The target is GABA(A) receptor-associated protein b.

Target sequence: MTTTNSTEESSSGRSINTPEITQQRDPLLHLVAMKFQYKEEHPFEKRRSEGEKIRKKYPDRVPVIVEKAPKARIGDLDKKKYLVPSDLTVGQFYFLIRKRIHLRAEDALFFFVNNVIPPTSATMGLLYQEHHEEDFFLYIAYSDESVYGK

Starting binder sequence: ETPAEKLRRMLRRFRERFGNAENRDELRALLNAAAYVLIFDANELFDEFGDDDDDDDEELREFRELFEEVLDFYREFRRWLERHQ

Folding the sequences together gives this model.
């Protein structure tokens, strides 16, 4: 049996072992994967072929899929696939998405990459390097809520 | 208006606004406008002209050259803004 007690078990907040003891029926004992419609619409091999071609042809730009999170009450984007300059910051991209979907200043917007809100000071190139999937795309969800899927 | 004509018009406007800007807020707004064109307006054309098999198309070649000019403007301007904080 693997010990759940590591040297820094509680401090790291080991995400697999949630402390919530559902005396009942909490169905979520595991992390919930993010869901992207683009992956349902395009087979993996086609996505990988396209993403690899884009990266080879345009090394100073990164291909990004941007989709609205489930249940989000926020404006839609008319396209999912974007080619983004690598040196654009996440904060700049955040501002541009707000403008594109016509958010007011008081409207909330959150990005999620692998269920985590990315730091606004990072570049899109760094974010891509750390989080791109095996199809060579970076996947970003957006929502009006600070928790994915809510 | 063709995609290349749109990019050419936007690049001309960016250069004019840069020459007429009087303060840092106007310059930052210009930087954001250039990024918007690169992401959204050029992305629309990317979906139509992203094929690697037809590089002999004159319109696609002109679009790529204009895209590179807008990208160069964005990068030089960003670097300039960082130096003149």
């Amino acid at each position: 049996m693997t010990t759940t007690n590591s040297t820094e078990e509680s401090s790291s907040g080991r995400s697999i072992n949630t402390p919530e003891i559902t005396q009942q029926r909490d169905p979520l004992l595991h992390l919930v994967a993010m869901k992207f419609q683009y992956k349902e619409e395009h087979p993996f091999e086609k996505r990988r072929s396209e993403g690899e071609k884009i990266r080879k042809k345009y090394p100073d730009r990164v291909p990004v899929i941007v989709e609205k999170a489930p249940k989000a009450r926020i404006g839609d984007l008319d396209k999912k696939k974007y080619l983004v300059p690598s040196d654009l910051t996440v904060g700049q991209f955040y501002f541009l998405i707000r403008k594109r979907i016509h958010l007011r200043a008081e409207d909330a917007l959150f990005f999620f990459v692998n269920n985590v809100i990315p730091p606004t000071s990072a570049t899109m190139g760094l974010l891509y390097q750390e989080h791109h999937e095996e199809d060579f795309f970076l996947y970003i969800a957006y929502s009006d809520e600070s928790v994915y899927g809510k | 208006e063709t995609p290349a004509e749109k990019l050419r018009r936007m690049l001309r406007r960016f250069r004019e606004r840069f020459g007429n800007a009087e303060n840092r807020d106007e310059l930052r707004a210009l930087l954001n406008a250039a990024a918007y064109v690169l992401i959204f307006d050029a992305n629309e054309l990317f979906d139509e002209f992203g094929d690697d098999d037809d590089d002999d198309d004159e319109e696609l070649r002109e679009f790529r050259e204009l895209f590179e000019e807008v990208l160069d403007f964005y990068r030089e301007f960003r670097r300039w803004l960082e130096r003149h904080q």

Every structure and binding outcome here comes from prediction, and nothing has been measured.

## Variant 1: F40H

Phe40, on the binder's second helix, rests against the target's Tyr82, Leu96, Ile97 and Arg100. Changing it to histidine is predicted to weaken binding greatly, so the starting design remains the running best. His40 cannot be placed with confidence, which leaves no new contacts to interpret. A smaller, polar ring is probably a poor match for this largely hydrophobic patch.

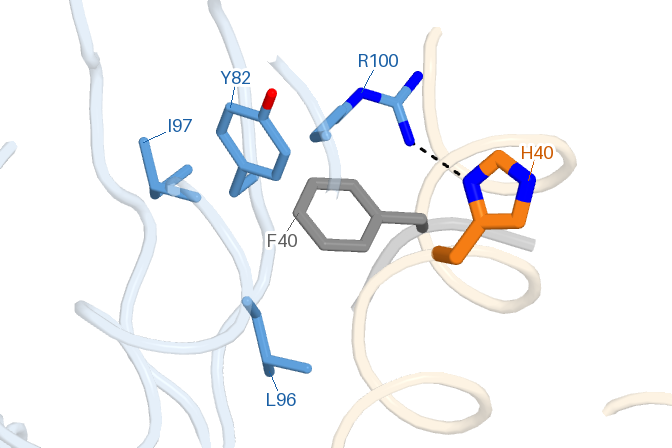
F40H, with the old side chain in gray, the new one in orange, and the target's Tyr82, Leu96, Ile97 and Arg100 in blue. In every panel, a dashed line is a polar contact in that particular model; a bond that most other predictions lack is treated as absent in the text.

## Variant 2: A42G

Ala42, on the same helix, has no consistent contact with the target. The A42G variant's predicted affinity is much higher than the starting design's, and it becomes the running best.

Gly42 makes no lasting contact either. Elsewhere, binder Arg75 gains a hydrogen bond to the backbone of target Asp60, binder Arg78 forms a salt bridge with target Asp87, and binder Ile39 leaves target Pro85. Glycine usually costs helix stability, but removing the methyl group may let the helices settle differently here.

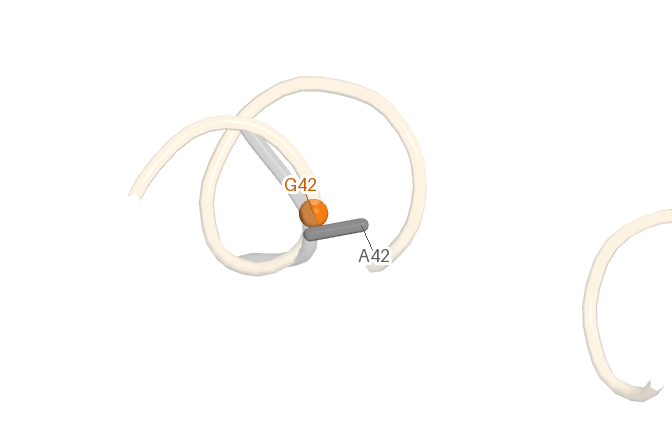
A42G, with no target residue near enough to draw.

## Variant 3: F49M

Binder Phe49, late in the second helix, does not reliably touch the target. With F49M installed, the design is expected to be a better binder, and the change is carried forward alongside A42G.

Met49 lies against target Tyr58, and its backbone hydrogen-bonds to target Lys57 and Tyr58. Binder Glu44 and Asp51 gain salt bridges with target Lys79 and Lys53, respectively, and binder Asn43 picks up a hydrogen bond to the backbone of target Lys81. A long, flexible side chain may fit where a rigid ring does not, letting the backbone come closer.

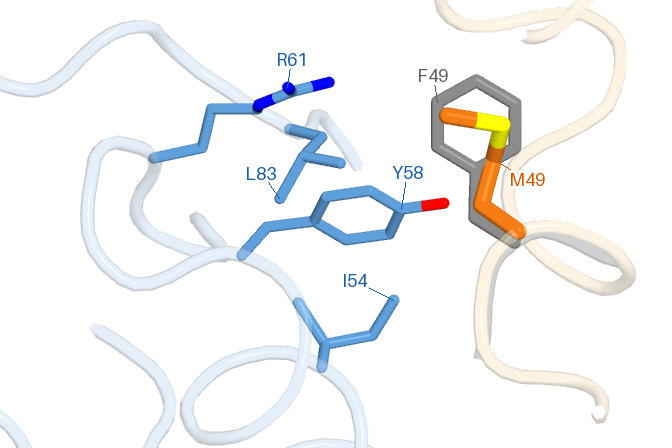
F49M beside the target's Ile54, Tyr58, Arg61 and Leu83.

## Variant 4: M49V

Next, valine replaces the binder's Met49, which contacts target Lys57 and Tyr58. M49V weakens predicted binding and is set aside.

Val49 only grazes target Glu50. The new salt bridges from binder Glu44 and Asp51 disappear, as does Asp51's backbone hydrogen bond to target Lys57. Valine is short, branches close to the backbone and sits less comfortably in helices, so the position probably needs methionine's reach and flexibility as well as hydrophobicity.

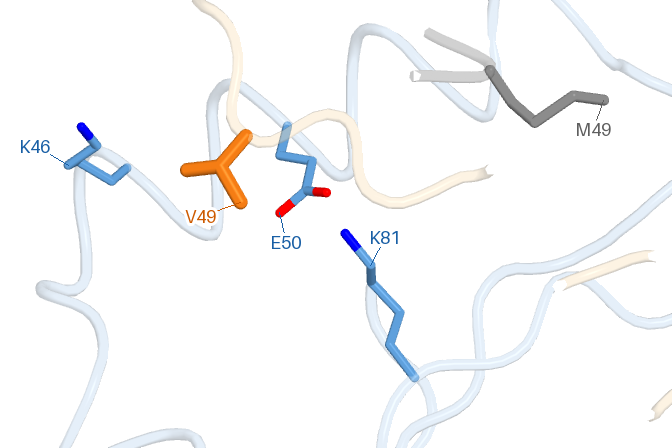
M49V with the target's Lys46, Glu50 and Lys81, the old binder overlaid on the new pose.

## Variant 5: F46R

Phe46, on the binder's second helix, nestles among target Glu50, Ile54, Pro63, Lys81, Tyr82 and Leu83. The F46R variant's computed affinity is far below that of the running best, so Phe46 stays.

The binder shifts on the target, and Arg46 ends up near the similarly charged target Arg61. Binder Asn43 loses its hold on target Lys81 and Tyr82, and new salt bridges elsewhere do not compensate. The pocket is lined mainly with nonpolar atoms, and burying a charge there is likely too costly.

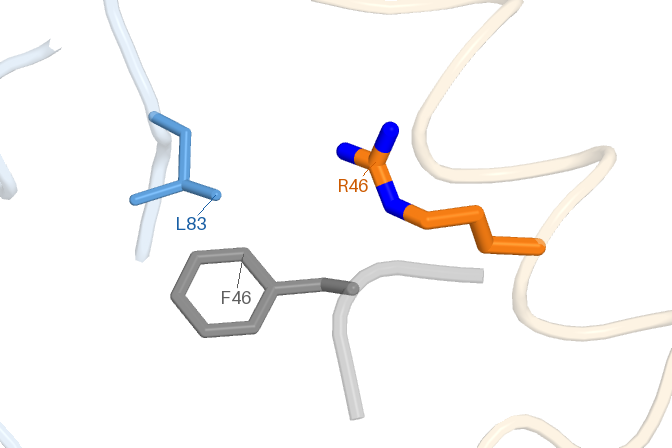
F46R with the target's Leu83, the old binder overlaid on the new pose.

## Variant 6: F46L

This change puts leucine in place of binder Phe46 in the same pocket. With F46L installed, the design should bind about as well as the running best, which is retained.

Leu46 keeps contact with target Ile54, Lys81, Tyr82 and Leu83 but not Glu50 or Pro63. Its neighbor in the binder, Leu45, now meets target Tyr58 and Leu83. The pocket appears to want nonpolar bulk without strictly requiring an aromatic ring.

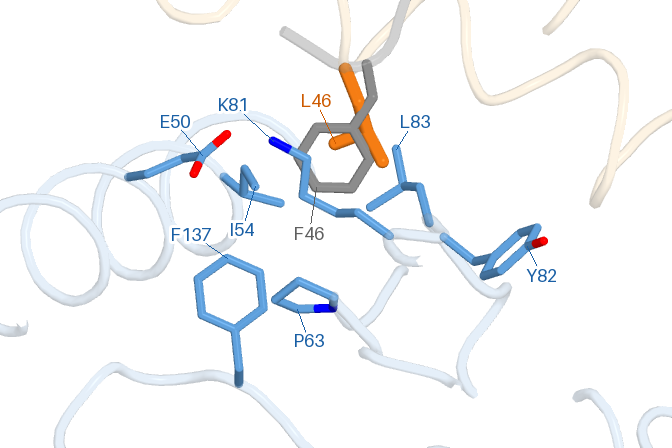
F46L among the target's Glu50, Ile54, Pro63, Lys81, Tyr82, Leu83 and Phe137.

## Variant 7: N23S

Asn23 sits in a binder loop and has no regular partner on the target. N23S leaves predicted binding essentially as it is and is not adopted. Ser23 also stays clear of the target, so this exchange of small polar residues presumably has little to act on.

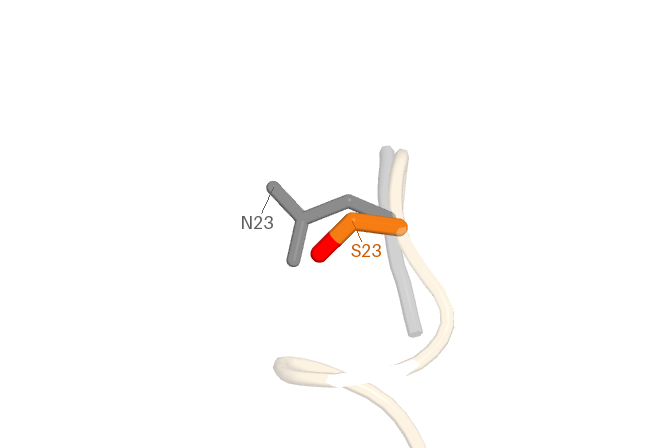
N23S, with no target residue within drawing range.

## Variant 8: F46Q

Binder Phe46, in the pocket around target Ile54 and Leu83, now becomes glutamine. Modelled affinity is much lower than for the running best, and the change is dropped.

Gln46 merely brushes target Tyr58, and binder Ile39 comes away from target Tyr82 and Leu96. Glutamine is uncharged and close to leucine in size, which points to polarity as the problem. An amide gives up hydrogen bonds to water on burial and probably finds no replacements here.

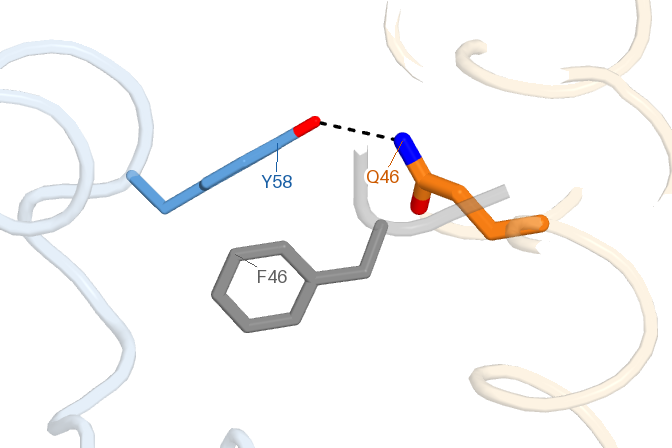
F46Q with the target's Tyr58, the old binder overlaid on the new pose.

## Variant 9: Y36F

Tyr36, on the binder's second helix, lies against target Leu96, Lys99 and Arg100 and hydrogen-bonds to Arg100. With Y36F installed, the design is predicted to be a far poorer binder, so tyrosine is kept.

Phe36 still touches Leu96 and Lys99 but loses Arg100 altogether. Farther away, binder Asp51 loses its salt bridge with target Lys53. Since the change removes only a hydroxyl, the hydrogen bond to Arg100 is likely an important anchor.

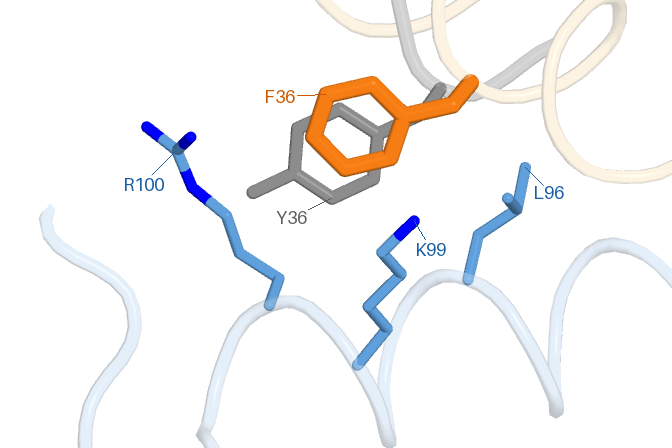
Y36F against the target's Leu96, Lys99 and Arg100.

## Variant 10: E44D

Glu44, on the binder's second helix, forms a salt bridge with target Lys79. Shortening it to aspartate is expected to weaken binding, and the running best stands.

Asp44 still pairs with Lys79, so the direct contact does not explain the drop. Binder Ile39 loses target Leu96, and Met49 loses its backbone hydrogen bond to target Lys57. Aspartate's shorter reach or lower helix propensity may disturb how the helix sits.

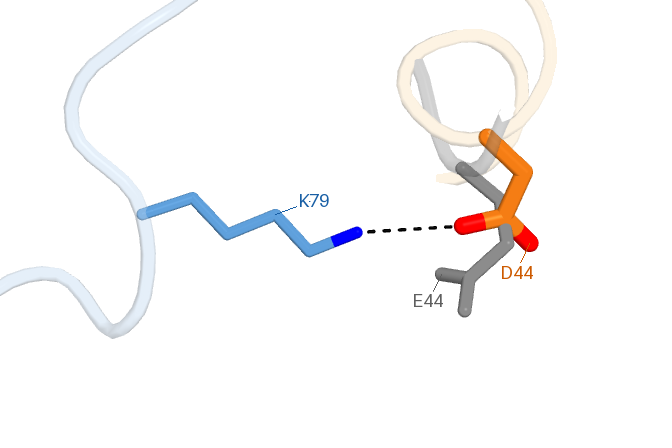
E44D beside the target's Lys79.

## Variant 11: D51Y

Asp51, in the loop after the binder's second helix, makes a salt bridge with target Lys53 and a backbone hydrogen bond to target Lys57. The D51Y variant's predicted affinity is lower than the running best's, so it goes no further.

Tyr51 keeps the backbone bond but not the salt bridge, and binder Glu44 parts from target Lys79. The lost charge need not be the cause, as a bulky ring that gains no packing may simply be awkward in this acidic loop.

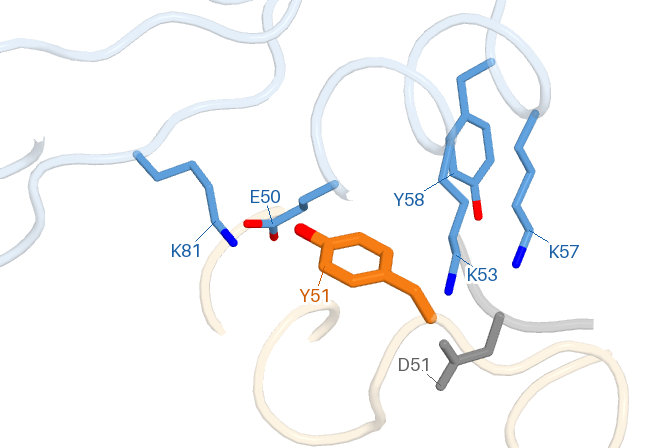
D51Y near the target's Glu50, Lys53, Lys57, Tyr58 and Lys81.

## Variant 12: F67A

Phe67, on the binder's third helix, leans on target Arg61. With F67A installed, the design is expected to bind less well, and the change is discarded.

Ala67 hardly reaches Arg61, and binder Ala35 and Ile39 both lose target Leu96, with Ile39 moving toward target Pro85 and Phe93. Removing so much bulk may loosen the support that positions the binder's helices.

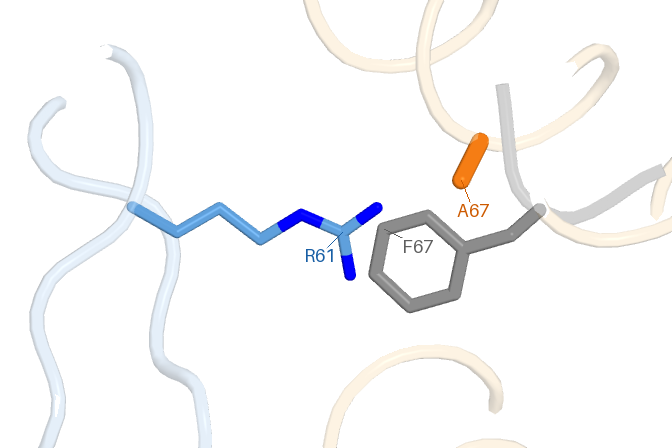
F67A opposite the target's Arg61.

## Variant 13: F67L

Here leucine replaces binder Phe67 and its ring against target Arg61. F67L leaves computed binding about the same, and the running best is unchanged.

Like alanine, Leu67 has only glancing contact with Arg61, so that contact does not account for their different outcomes. Hydrophobic bulk, perhaps for packing within the binder, seems to matter more. The salt bridges from binder Glu44 and Asp51 also vanish at no evident net cost.

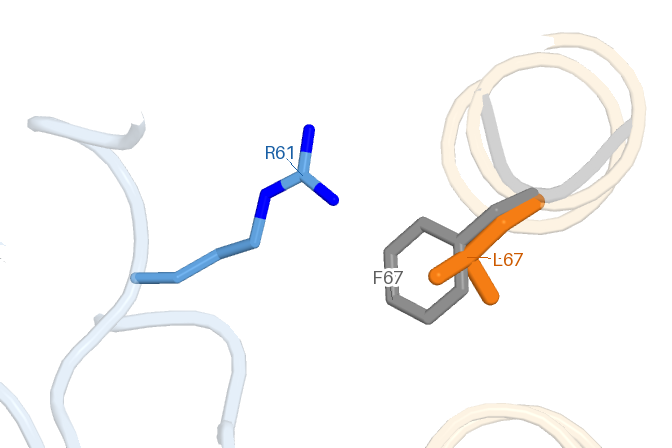
F67L opposite the target's Arg61.

## Variant 14: D51Q

Binder Asp51, the partner of target Lys53 and Lys57, now becomes glutamine. Predicted affinity roughly matches the running best's, and Asp51 stays.

Gln51 keeps the backbone hydrogen bond to Lys57 and gives up the salt bridge with Lys53, just as tyrosine does. That salt bridge therefore looks dispensable, and tyrosine's penalty more likely comes from its size or aromatic character.

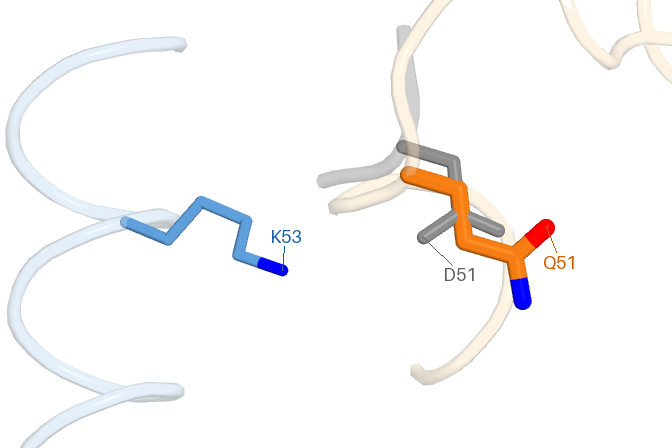
D51Q near the target's Lys53.

## Variant 15: F46H

Histidine takes the place of binder Phe46, whose contacts include target Ile54, Pro63, Tyr82 and Leu83. With F46H installed, the design is modelled as a much weaker binder and is not kept.

His46 touches target Tyr58 and Leu83 and makes a backbone hydrogen bond with target Lys81, but it loses Ile54, Pro63 and Tyr82. Taken with the leucine, glutamine and arginine variants, this suggests that a flat ring is no substitute for hydrophobicity.

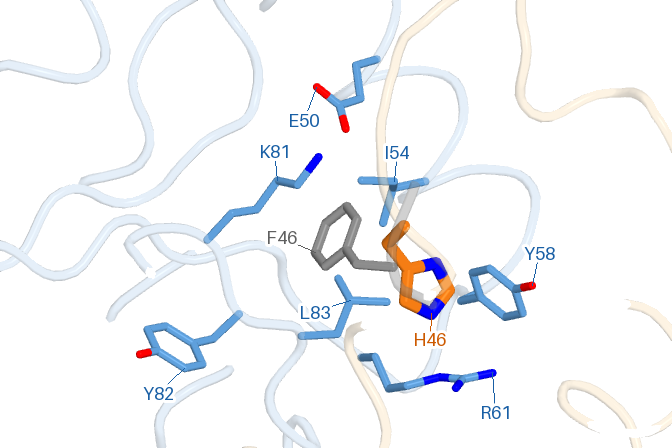
F46H among the target's Glu50, Ile54, Tyr58, Arg61, Lys81, Tyr82 and Leu83.

## Variant 16: N32Y

Asn32, early in the binder's second helix, touches target Phe95. N32Y is predicted to weaken binding, so asparagine remains.

Tyr32 keeps Phe95 and adds target Gln92, but farther along the helix, binder Ile39, Asn43 and Glu44 lose contacts with target Leu96, Tyr82 and Lys79, respectively. The larger side chain may nudge the helix out of its preferred seat.

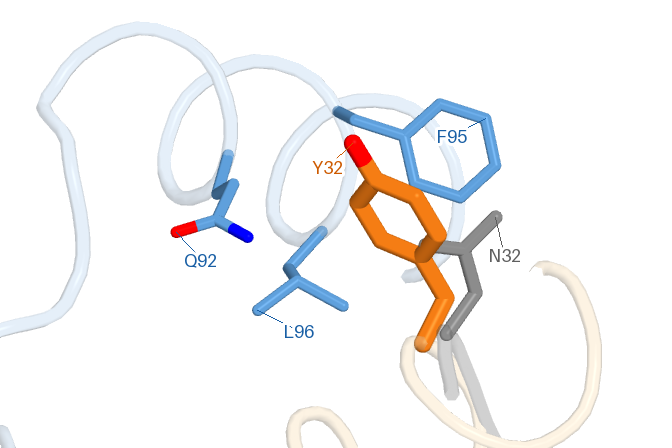
N32Y with the target's Gln92, Phe95 and Leu96.

## Variant 17: R78N

Arg78, on the binder's third helix, lies against target Asp87 and forms a salt bridge with it. The R78N variant's computed affinity is below the running best's, and arginine is retained.

Asn78 has no persistent target contact, and binder Ala35 and Ile39 slip off target Leu96. Asparagine probably lacks both the length and the positive charge needed to engage Asp87.

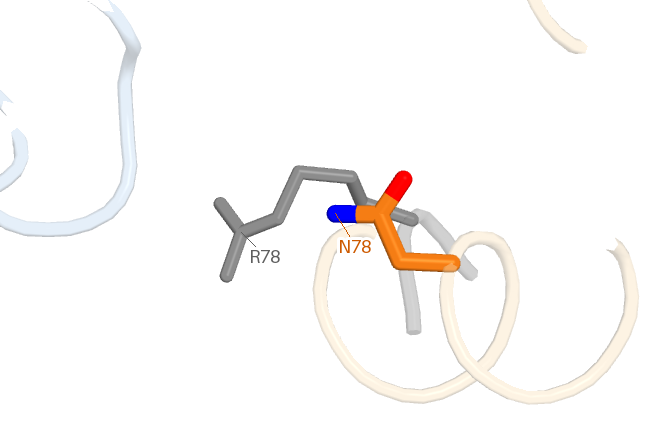
R78N, with the old binder overlaid on the new pose and no target residue close enough to show.

## Variant 18: L71A

Leu71, also on the binder's third helix, covers target Pro85. With L71A installed, the design is expected to be a weaker binder, so the running best holds.

Ala71 loses Pro85 and only skims target Arg61, while binder Ala35 and Ile39 again lose target Leu96. A methyl group is likely too small to cover proline's nonpolar ring.

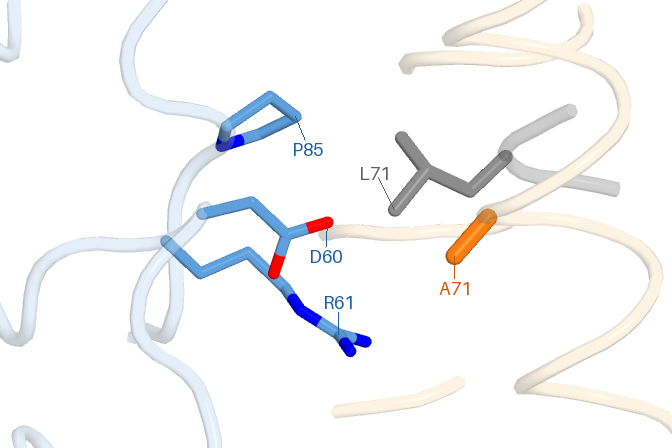
L71A near the target's Asp60, Arg61 and Pro85.

## Variant 19: N43H

Asn43, on the binder's second helix, hydrogen-bonds to the backbone of target Lys81 and Leu83 and touches target Tyr82. N43H leaves predicted binding largely unaltered and is not carried forward.

His43 gives up those contacts and rests on target Lys79. Meanwhile, binder Ile39 gains target Phe93, and binder Leu45 gains target Tyr58 and Leu83. This packing may offset the lost hydrogen bonds, or those bonds may contribute little.

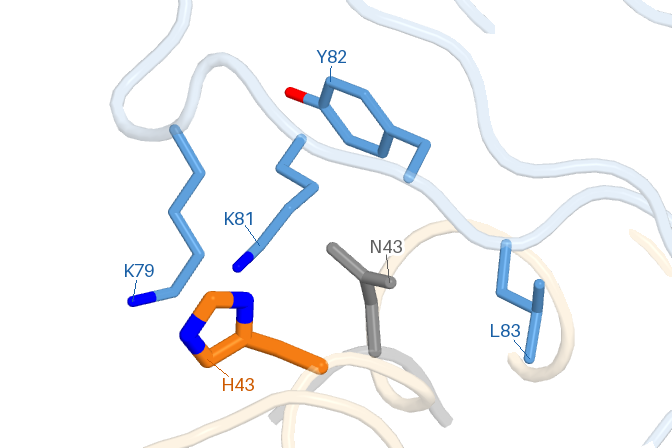
N43H beside the target's Lys79, Lys81, Tyr82 and Leu83.

## The overall best design

The best design combines A42G and F49M. It has a confidently modelled interface and is predicted to bind far better than the starting design.

Final binder sequence: ETPAEKLRRMLRRFRERFGNAENRDELRALLNAAAYVLIFDGNELFDEMGDDDDDDDEELREFRELFEEVLDFYREFRRWLERHQ

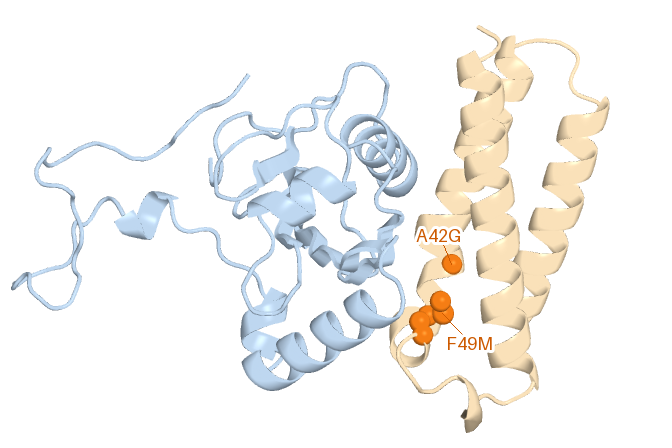
The final complex, with the target in pale blue, the binder in pale orange and the side chains changed from the start as orange spheres.

## What this target wants

The predictions favor a helix that fills two hydrophobic patches. Binder Phe40 suits the one around target Tyr82, Leu96 and Ile97, with Ile39 packing alongside. Phenylalanine or leucine at binder position 46 suits the one around target Ile54 and Leu83. Binder Tyr36 appears to need its hydroxyl for target Arg100. On the same helix, the predictions prefer glycine to alanine at 42, glutamate to aspartate at 44, and flexible methionine at 49 against target Tyr58.

On the binder's third helix, they favor phenylalanine or leucine at 67, leucine at 71 over target Pro85, and arginine at 78 to reach target Asp87. There is some latitude at binder positions 23, 43 and 51, where serine, histidine and glutamine are each tolerated, respectively.

The largest predicted penalties come from putting histidine at binder position 40, putting a polar or charged residue at 46, or removing the hydroxyl at 36. The predictions also argue against trimming 67 or 71 to alanine, valine at 49, and tyrosine at 32 or 51.